# Side-chain substitutions in a minibinder against a hydrogenase maturation protease

The target is an archaeal hydrogenase maturation protease.

Target sequence: MRKILVFGNPYLEEDNLAFRLGEKLGKKGFRVEHCTKPDDLLNYELKDVLILDVAKGIDKVEVFDDIDSLEFSVIFSLHDFDLSYFLKLLKETGKVEKVNIIGIPQGYDEEKAVKEIQELIKGLV

Starting minibinder: SKIERVESIEKLVRELKEQLERFKKEIPKMSPKERKYELRIKGAELGLLYEAISQLDSKNRVDFVISPNFDIEKKLKILDYLIEALRKIRKKQ

A model of the two together, with the target as the first chain:
């Protein structure tokens, strides 16, 4: 079973949907680890993990698997850091080639998100 | 190509500069801990950009320590220096 890396800013308390979804997924038997800073990614082989993060600019749960196609109109995590920018840097330095990001709309229904995440994980196998 | 890679990296440098300029506007709304956390992330990103440019041409290395704790103005000055380093690399092509 692939490890799920959940991103959340430990200093923002008003919306930590990805953290709460990670807890629900953990109770369903998924392997979940929390990442609080982008350099945590350097400890993983990113092709072998799923990254779960809240995104702006989307209206449903989506998979992003092409680093070069990530756009600034889709902002992963709040304004505290930009995951898409960091992944582009990792690619430019040769530290990553392939990634799988599950983006969750801000304020999305948690039960709906859990179901959609599970379906997307089935499609990634 | 090397020219395409130089252009890609320059875009990333300019994007970080824009992020830092927006971040300056957000600082009054942030707690001290939140500000320190964000500056550390921007410092890590700056270090990666420096590494990427060093991979292109080691002769354009800057002989100083990049600290995650450098303030925003120091980070912006380093980014301007990286833009100039990329310009020099491009002219050699």
């Amino acid at each position: 079973m692939r490890k799920i890396l959940v991103f959340g800013n430990p200093y923002l308390e008003e919306d930590n949907l990805a953290f709460r979804l990670g807890e629900k997924l953990g109770k369903k038997g998924f392997r979940v680890e929390h990442c609080t800073k982008p350099d945590d990614l350097l400890n993983y082989e990113l092709k072998d993990v799923l990254i779960l993060d809240v995104a702006k600019g989307i209206d449903k749960v989506e998979v992003f698997d092409d680093i070069d196609s990530l756009e600034f109109s889709v902002i992963f995590s709040l304004h505290d850091f930009d995951l898409s920018y960091f992944l582009k840097l990792l690619k430019e330095t040769g530290k990553v080639e392939k990634v799988n990001i599950i983006g969750i709309p801000q304020g999305y229904d948690e039960e709906k998100a859990v179901k959609e995440i599970q379906e997307l994980i089935k499609g990634l196998v | 190509s090397k020219i395409e890679r130089v252009e890609s990296i320059e875009k990333l440098v300019r994007e970080l500069k824009e992020q830092l300029e927006r971040f300056k506007k957000e600082i009054p709304k942030m707690s001290p801990k939140e500000r320190k956390y964000e500056l550390r992330i921007k410092g890590a990103e700056l270090g990666l950009l420096y590494e990427a440019i060093s991979q292109l041409d080691s002769k354009n290395r800057v002989d100083f320590v990049i600290s995650p704790n450098f303030d925003i103005e120091k980070k912006l000055k380093i980014l301007d220096y990286l833009i100039e380093a990329l310009r020099k690399i491009r002219k050699k092509q």

All structures and binding changes here come from a computational model that judges predicted interfaces, not from measurement.

## Round 1: E38V

E38V is predicted to bind better and becomes the parent sequence. Glu38, on the binder's second helix, holds a negative charge close to the target's Asp80. Valine only grazes the target's His79 and Asp80, so the benefit probably comes from removing repulsion. On the binder's first helix, Lys11 and Leu12 also pick up contact with the target's Phe72.

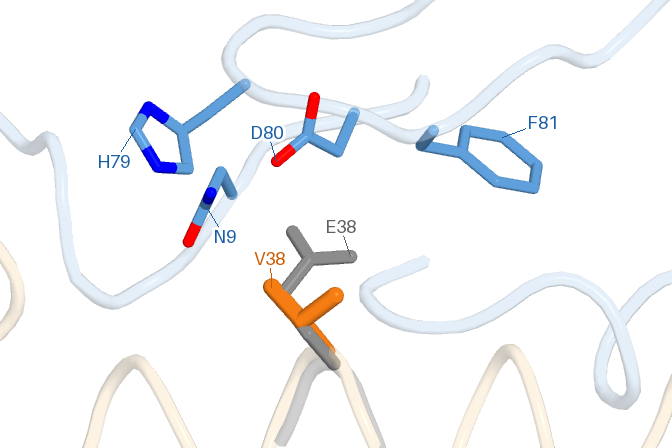
E38V beside target Asn9, His79, Asp80 and Phe81, with the old side chain gray, the new one orange and the target's residues blue. Dashes in these pictures mark polar contacts in a single prediction; the description keeps to bonds found in a majority of the models.

## Round 2: L49M

L49M comes out behind in the prediction and is dropped. On the second helix, methionine rests against the target's Leu89 just as leucine does, and the binder's Ala52 gains contact with target Glu92. The contacts do not explain the loss.

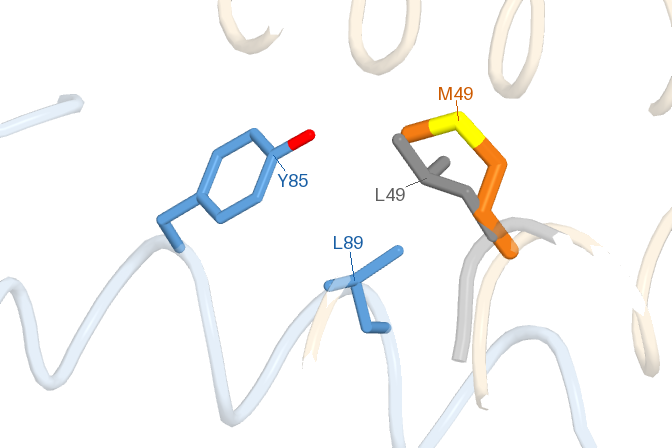
L49M with target Tyr85 and Leu89.

## Round 3: E15N, Y37R and L48M

Together, E15N, Y37R and L48M are far less likely to bind, by the model, and the parent sequence stays. On the first helix, Asn15 keeps the glutamate's contacts with target Phe72 and Tyr85 while shedding a charge near target Asp82. On the second, Arg37 retains a hydrogen bond to the backbone of target Thr36 and forms a salt bridge with Asp80, but gives up the tyrosine's packing against Asn9, Pro10, Tyr11 and Thr36. Met48 loses the target's Thr93 and Lys95. Lost packing may outweigh the improved charges, though no single substitution can be blamed.

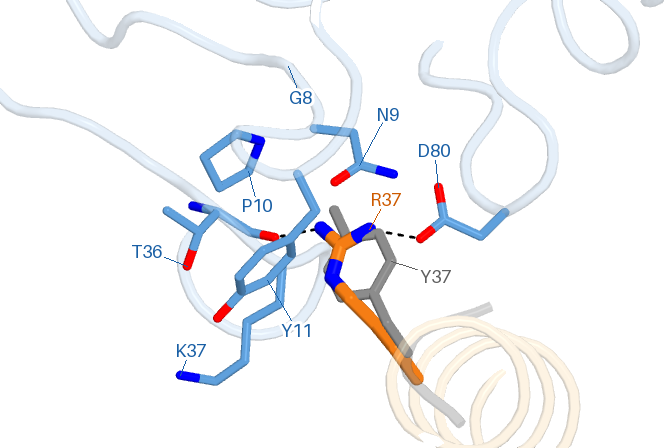
Y37R among target Gly8, Asn9, Pro10, Tyr11, Thr36, Lys37 and Asp80.

## Round 4: E34R, R40Y and N69D

The combination of E34R, R40Y and N69D outperforms the parent sequence in silico, and all three are carried forward. On the second helix, Glu34 touches target Tyr11 and hydrogen-bonds to His79; arginine instead lies against the target's Leu12 and forms a salt bridge with Asp80. Arg40 has no consistent partner in the parent sequence, whereas Tyr40 meets target Lys37 and Asp39, hydrogen-bonding to the latter. Binder position 69, in a loop, makes no lasting contact either way. The new interactions at 34 and 40 plausibly help, but their shares are unknown.

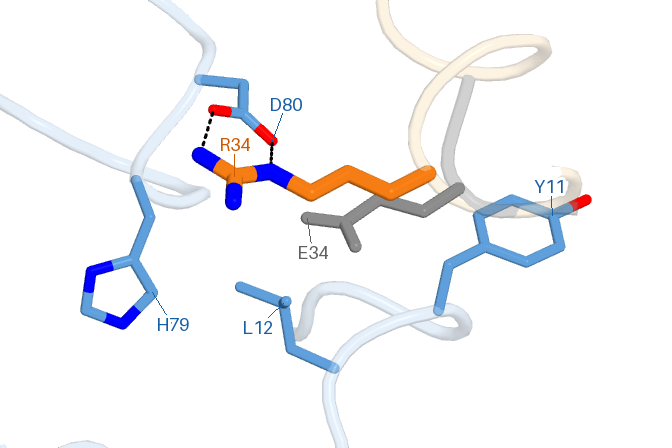
E34R near target Tyr11, Leu12, His79 and Asp80.

## Round 5: R5Q and R34W

R5Q with R34W is computed to be strongly unfavorable, so both are discarded. Arg5, on the first helix, grips target Glu92 through a salt bridge and a backbone hydrogen bond, and glutamine keeps neither. Trp34 lies against the target's Tyr11 and Leu12 but cannot pair with the charge of Asp80. Releasing both acidic residues at once is a likely cause.

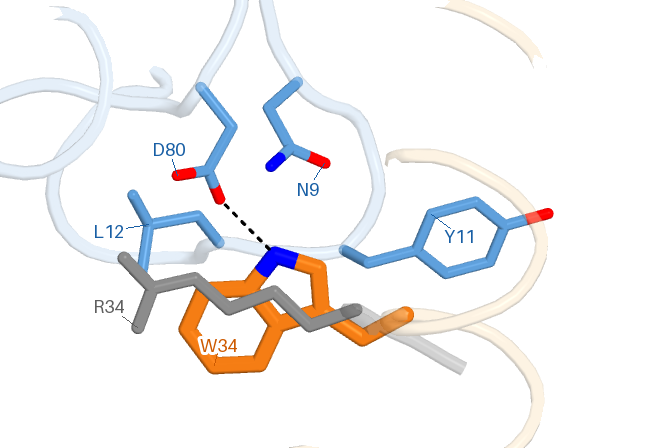
R34W with target Asn9, Tyr11, Leu12 and Asp80.

## Round 6: K33N, V38H and L48S

The variant with K33N, V38H and L48S is predicted to bind far worse and is set aside. The model cannot place it reliably, so its contacts are unknown. In the parent sequence, these second-helix positions all touch the target: Lys33 at Tyr11, Val38 at Asp80, and Leu48 at Phe86, Leu89, Leu90 and Lys95. A small, polar serine would probably leave that last, largely hydrophobic patch poorly covered, although the other substitutions may contribute.

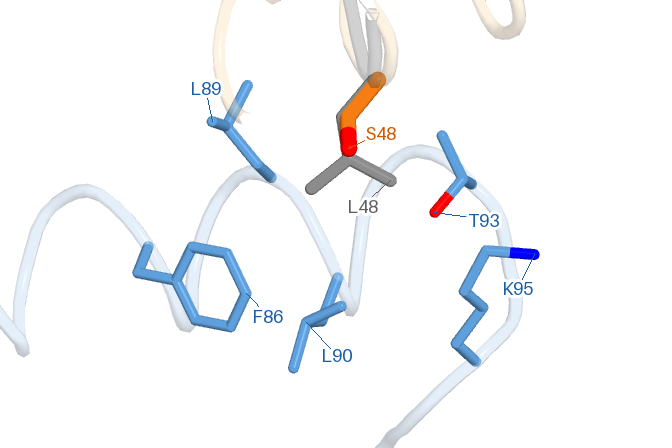
L48S, overlaid on the parent sequence's pose, with target Phe86, Leu89, Leu90, Thr93 and Lys95.

## Round 7: A44T and A52V

A44T and A52V leave predicted binding about level, and neither is adopted. Both are on the second helix. Ala44 brushes target Asp39, and threonine merely brushes Pro38 instead. Val52 makes fuller contact than alanine with target Glu92 and Thr93. Elsewhere, binder Tyr37 gains packing against target Asp80 while Arg34 loses it, and binder Leu16 and Leu48 part from target Tyr85 and Leu90, respectively. These gains and losses may cancel.

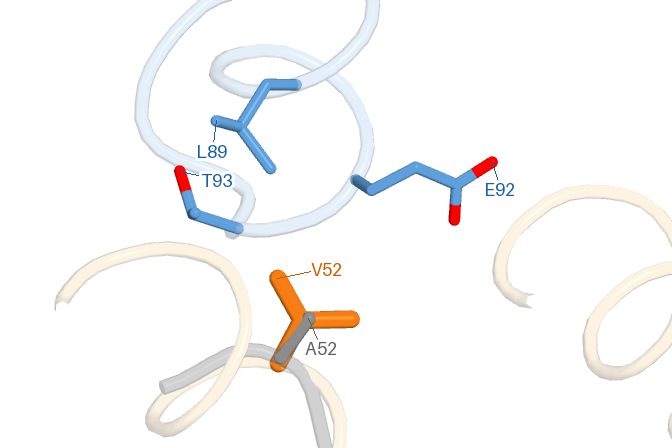
A52V beside target Leu89, Glu92 and Thr93.

## Round 8: A44V and Q55L

A44V plus Q55L comes out ahead in the prediction, giving a new parent sequence. Val44 reaches the target's Phe86, a nonpolar contact that neither alanine nor threonine makes. Farther along the second helix, Leu55 gives up the glutamine's hydrogen bond to the backbone of target Thr93 but still leans on that residue. Some packing is lost elsewhere, including that of binder Leu16 against target Tyr85. Better hydrophobic coverage may explain the gain, which belongs to the pair.

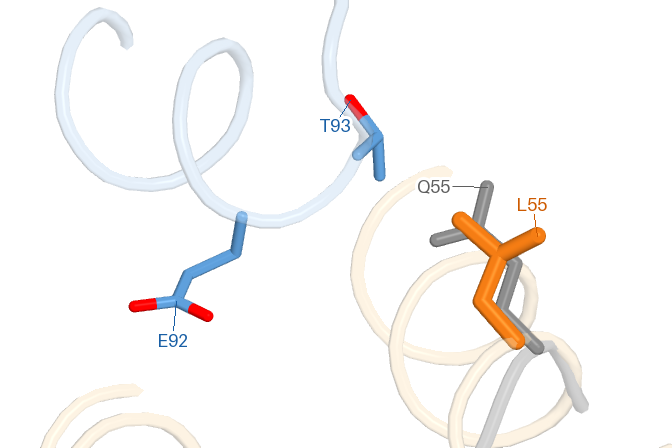
Q55L next to target Glu92 and Thr93.

## Round 9: R5Y

By the model, R5Y is less likely to bind, and arginine stays. Tyrosine preserves the hydrogen bond to the backbone of target Glu92 but loses the salt bridge. The binder's Glu15 and Gln19 gain hydrogen bonds to target Ser73, while its Ile9, Val44 and Leu48 lose contact with target Glu92, Phe86 and Leu90, respectively. This lone substitution suggests that the positive charge matters, consistent with the variant carrying Gln5.

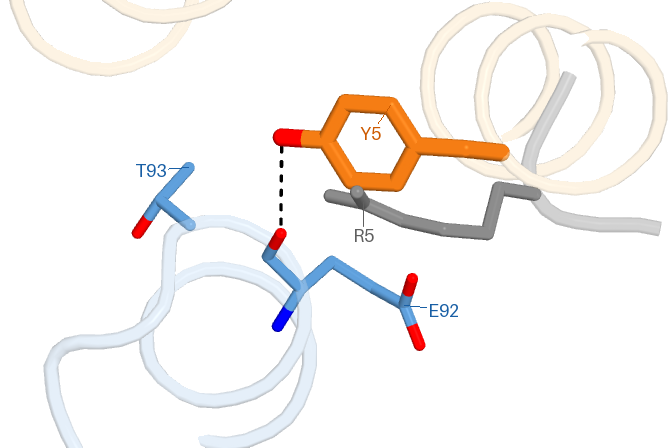
R5Y with target Glu92 and Thr93.

## Round 10: Q19A and A52N

Q19A combined with A52N underperforms badly in silico and is rejected. No dependable binding arrangement emerges. In the parent sequence, Gln19 on the first helix only skims target Asp82 and Tyr85, while Ala52 sits against target Glu92. A polar amide may fit poorly in that spot, where valine appears tolerated, but the loss of Gln19 could also be responsible.

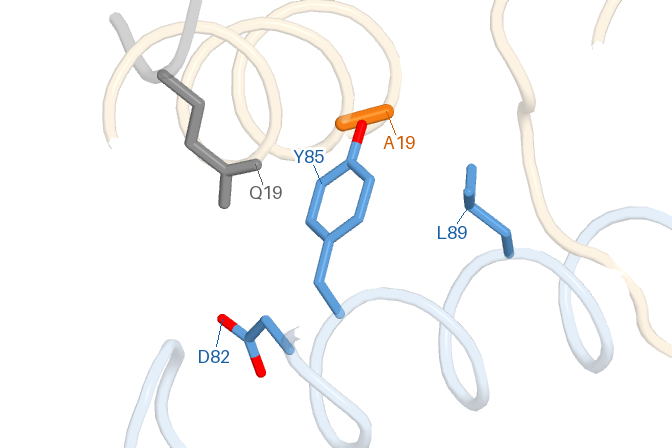
Q19A, superimposed on the parent sequence's pose, near target Asp82, Tyr85 and Leu89.

## Round 11: A52M and L55F

A52M and L55F together are predicted to bind worse, leaving the parent sequence unchanged. Met52 extends beyond target Glu92 to Leu89 and Thr93, but Phe55 loses the leucine's hold on Thr93. The binder's Val44 also leaves target Phe86, and its Leu48 leaves Leu90 and Lys95, despite new hydrogen bonds from the first helix. The added bulk may unseat the second helix.

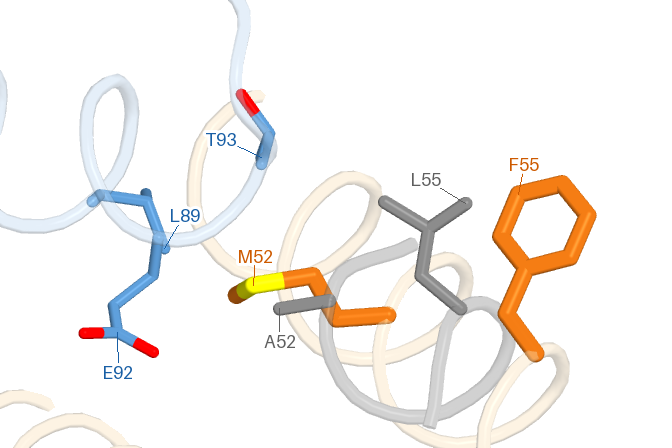
A52M and L55F beside target Leu89, Glu92 and Thr93.

## Round 12: R34H and Y40Q

With R34H and Y40Q, the prediction is essentially unchanged, and the parent sequence is retained. His34 replaces the salt bridge to target Asp80 with a hydrogen bond and shifts from the target's Leu12 to Tyr11. Gln40 loses the tyrosine's contacts with target Lys37 and Asp39. New packing, of binder Ile41 against target Lys37 and binder Glu45 against target Phe86, may compensate. Neither Arg34 nor Tyr40 therefore seems indispensable.

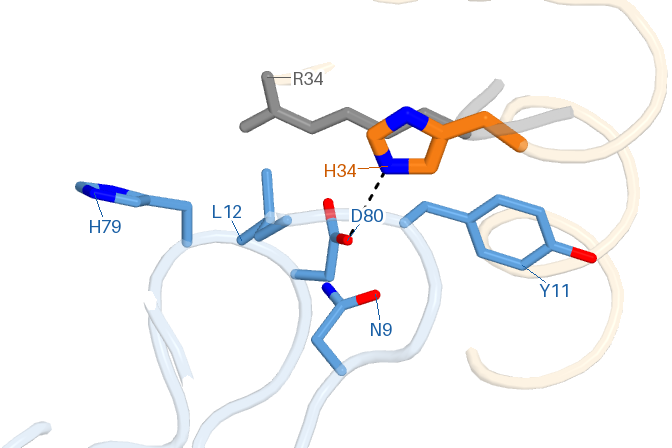
R34H among target Asn9, Tyr11, Leu12, His79 and Asp80.

## Round 13: L49R

The model finds L49R strongly unfavorable, and leucine stays. Arginine still touches target Leu89, but brings a charge to a nonpolar surface. Although binder Lys42 gains a hydrogen bond to the backbone of target Asp80, the first helix loosens: its Leu12 and Glu15 lose target Phe72, and its Leu12 loses the backbone hydrogen bond to target Tyr85. Since uncharged methionine also falls short, leucine's shape probably matters along with its hydrophobicity.

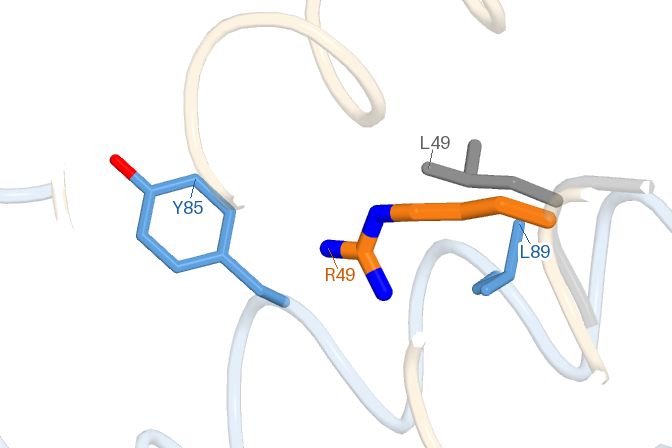
L49R with target Tyr85 and Leu89.

## Round 14: L12D

L12D falls far behind in the prediction and is not kept. The binder's Leu12, on the first helix, nestles among target Phe72, Tyr85, Lys88 and Leu89, and its backbone hydrogen-bonds to Tyr85. With aspartate, the model finds no convincing placement. A short, charged side chain would likely fill this mostly hydrophobic site poorly and be costly to strip of water.

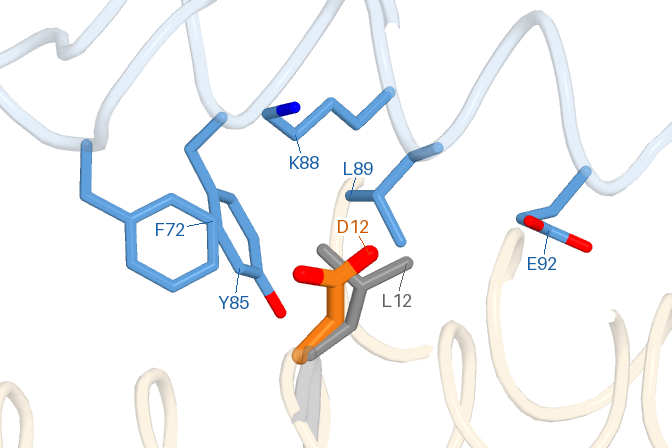
L12D, laid over the parent sequence's pose, among target Phe72, Tyr85, Lys88, Leu89 and Glu92.

## Round 15: L16V

L16V underperforms in silico, so the parent sequence stands. Leu16, on the first helix, has only glancing contact with target Tyr85, and valine meets it more fully. The binder's Lys11 also gains target Phe72, and its Glu15 hydrogen-bonds to target Ser73. These contacts do not account for the outcome; valine's lower helix propensity is one possibility.

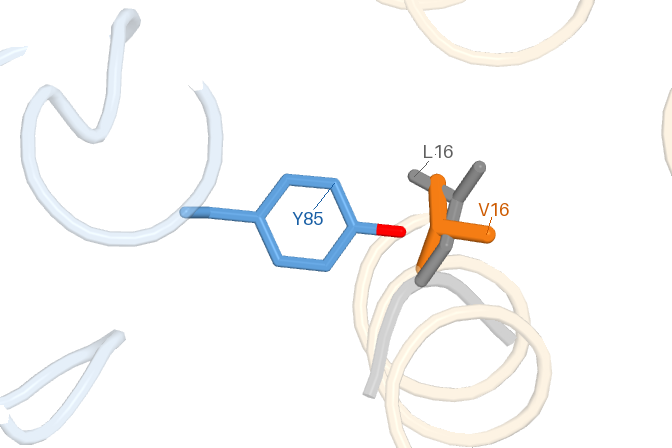
L16V beside target Tyr85.

## Round 16: E45W

E45W is computed to be unfavorable and is dropped. Glu45, on the second helix, lies against target Tyr85 and Leu89, and tryptophan adds Phe81, Asp82 and Phe86. However, binder Tyr40, Val44 and Leu48 lose their packing against target Lys37, Phe86 and Leu90, respectively. The large ring may make its contacts at its neighbors' expense.

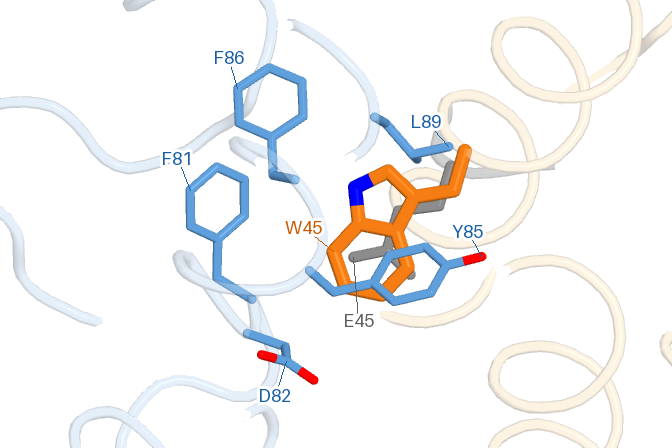
E45W with target Phe81, Asp82, Tyr85, Phe86 and Leu89.

## The resulting design

The best design overall comes from round 8 and carries E34R, E38V, R40Y, A44V, Q55L and N69D. It is predicted to bind far better than the starting minibinder, with a confidently modelled interface.

Final sequence: SKIERVESIEKLVRELKEQLERFKKEIPKMSPKRRKYVLYIKGVELGLLYEAISLLDSKNRVDFVISPDFDIEKKLKILDYLIEALRKIRKKQ

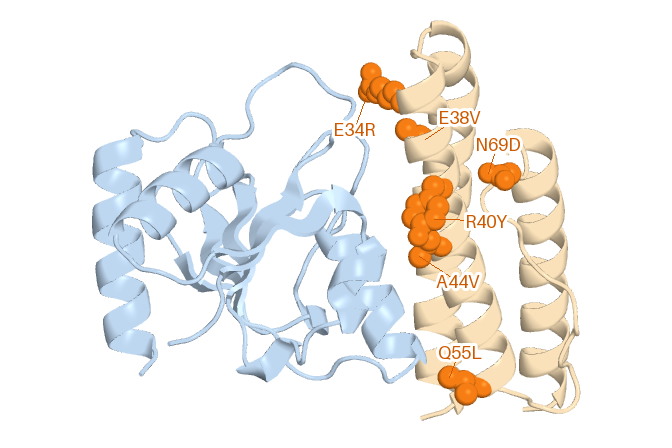
The whole final complex, with the target pale blue, the binder pale orange and the side chains that differ from the start as orange spheres.

## What this target wants from a binder

The predictions favor close-fitting aliphatic side chains over the target's Tyr85, Phe86, Leu89 and Leu90. Binder leucines 12, 48 and 49 carry this patch, with direct evidence for 12 and 49 and only combined substitutions for 48. Val44 and Leu55 are favored as a pair, reaching target Phe86 and Thr93. Leucine is preferred to valine at binder position 16, and alanine or valine appears to suit position 52.

Around this core, the predictions favor complementing the target's acidic residues: binder Arg5 facing Glu92, and uncharged valine at 38 beside Asp80. Binder position 34 appears to suit arginine or histidine, both able to bond with target Asp80. Binder Tyr37, spread across target Asn9, Tyr11 and Thr36, seems worth keeping, although it is never changed alone, while Tyr40 looks more replaceable.

The predictions argue against charges at binder positions 12 and 49, an acidic residue at 38, and losing the positive charge at 5. They also disfavor added bulk at 45, or at 52 and 55 together, where new contacts coincide with the loss of existing ones.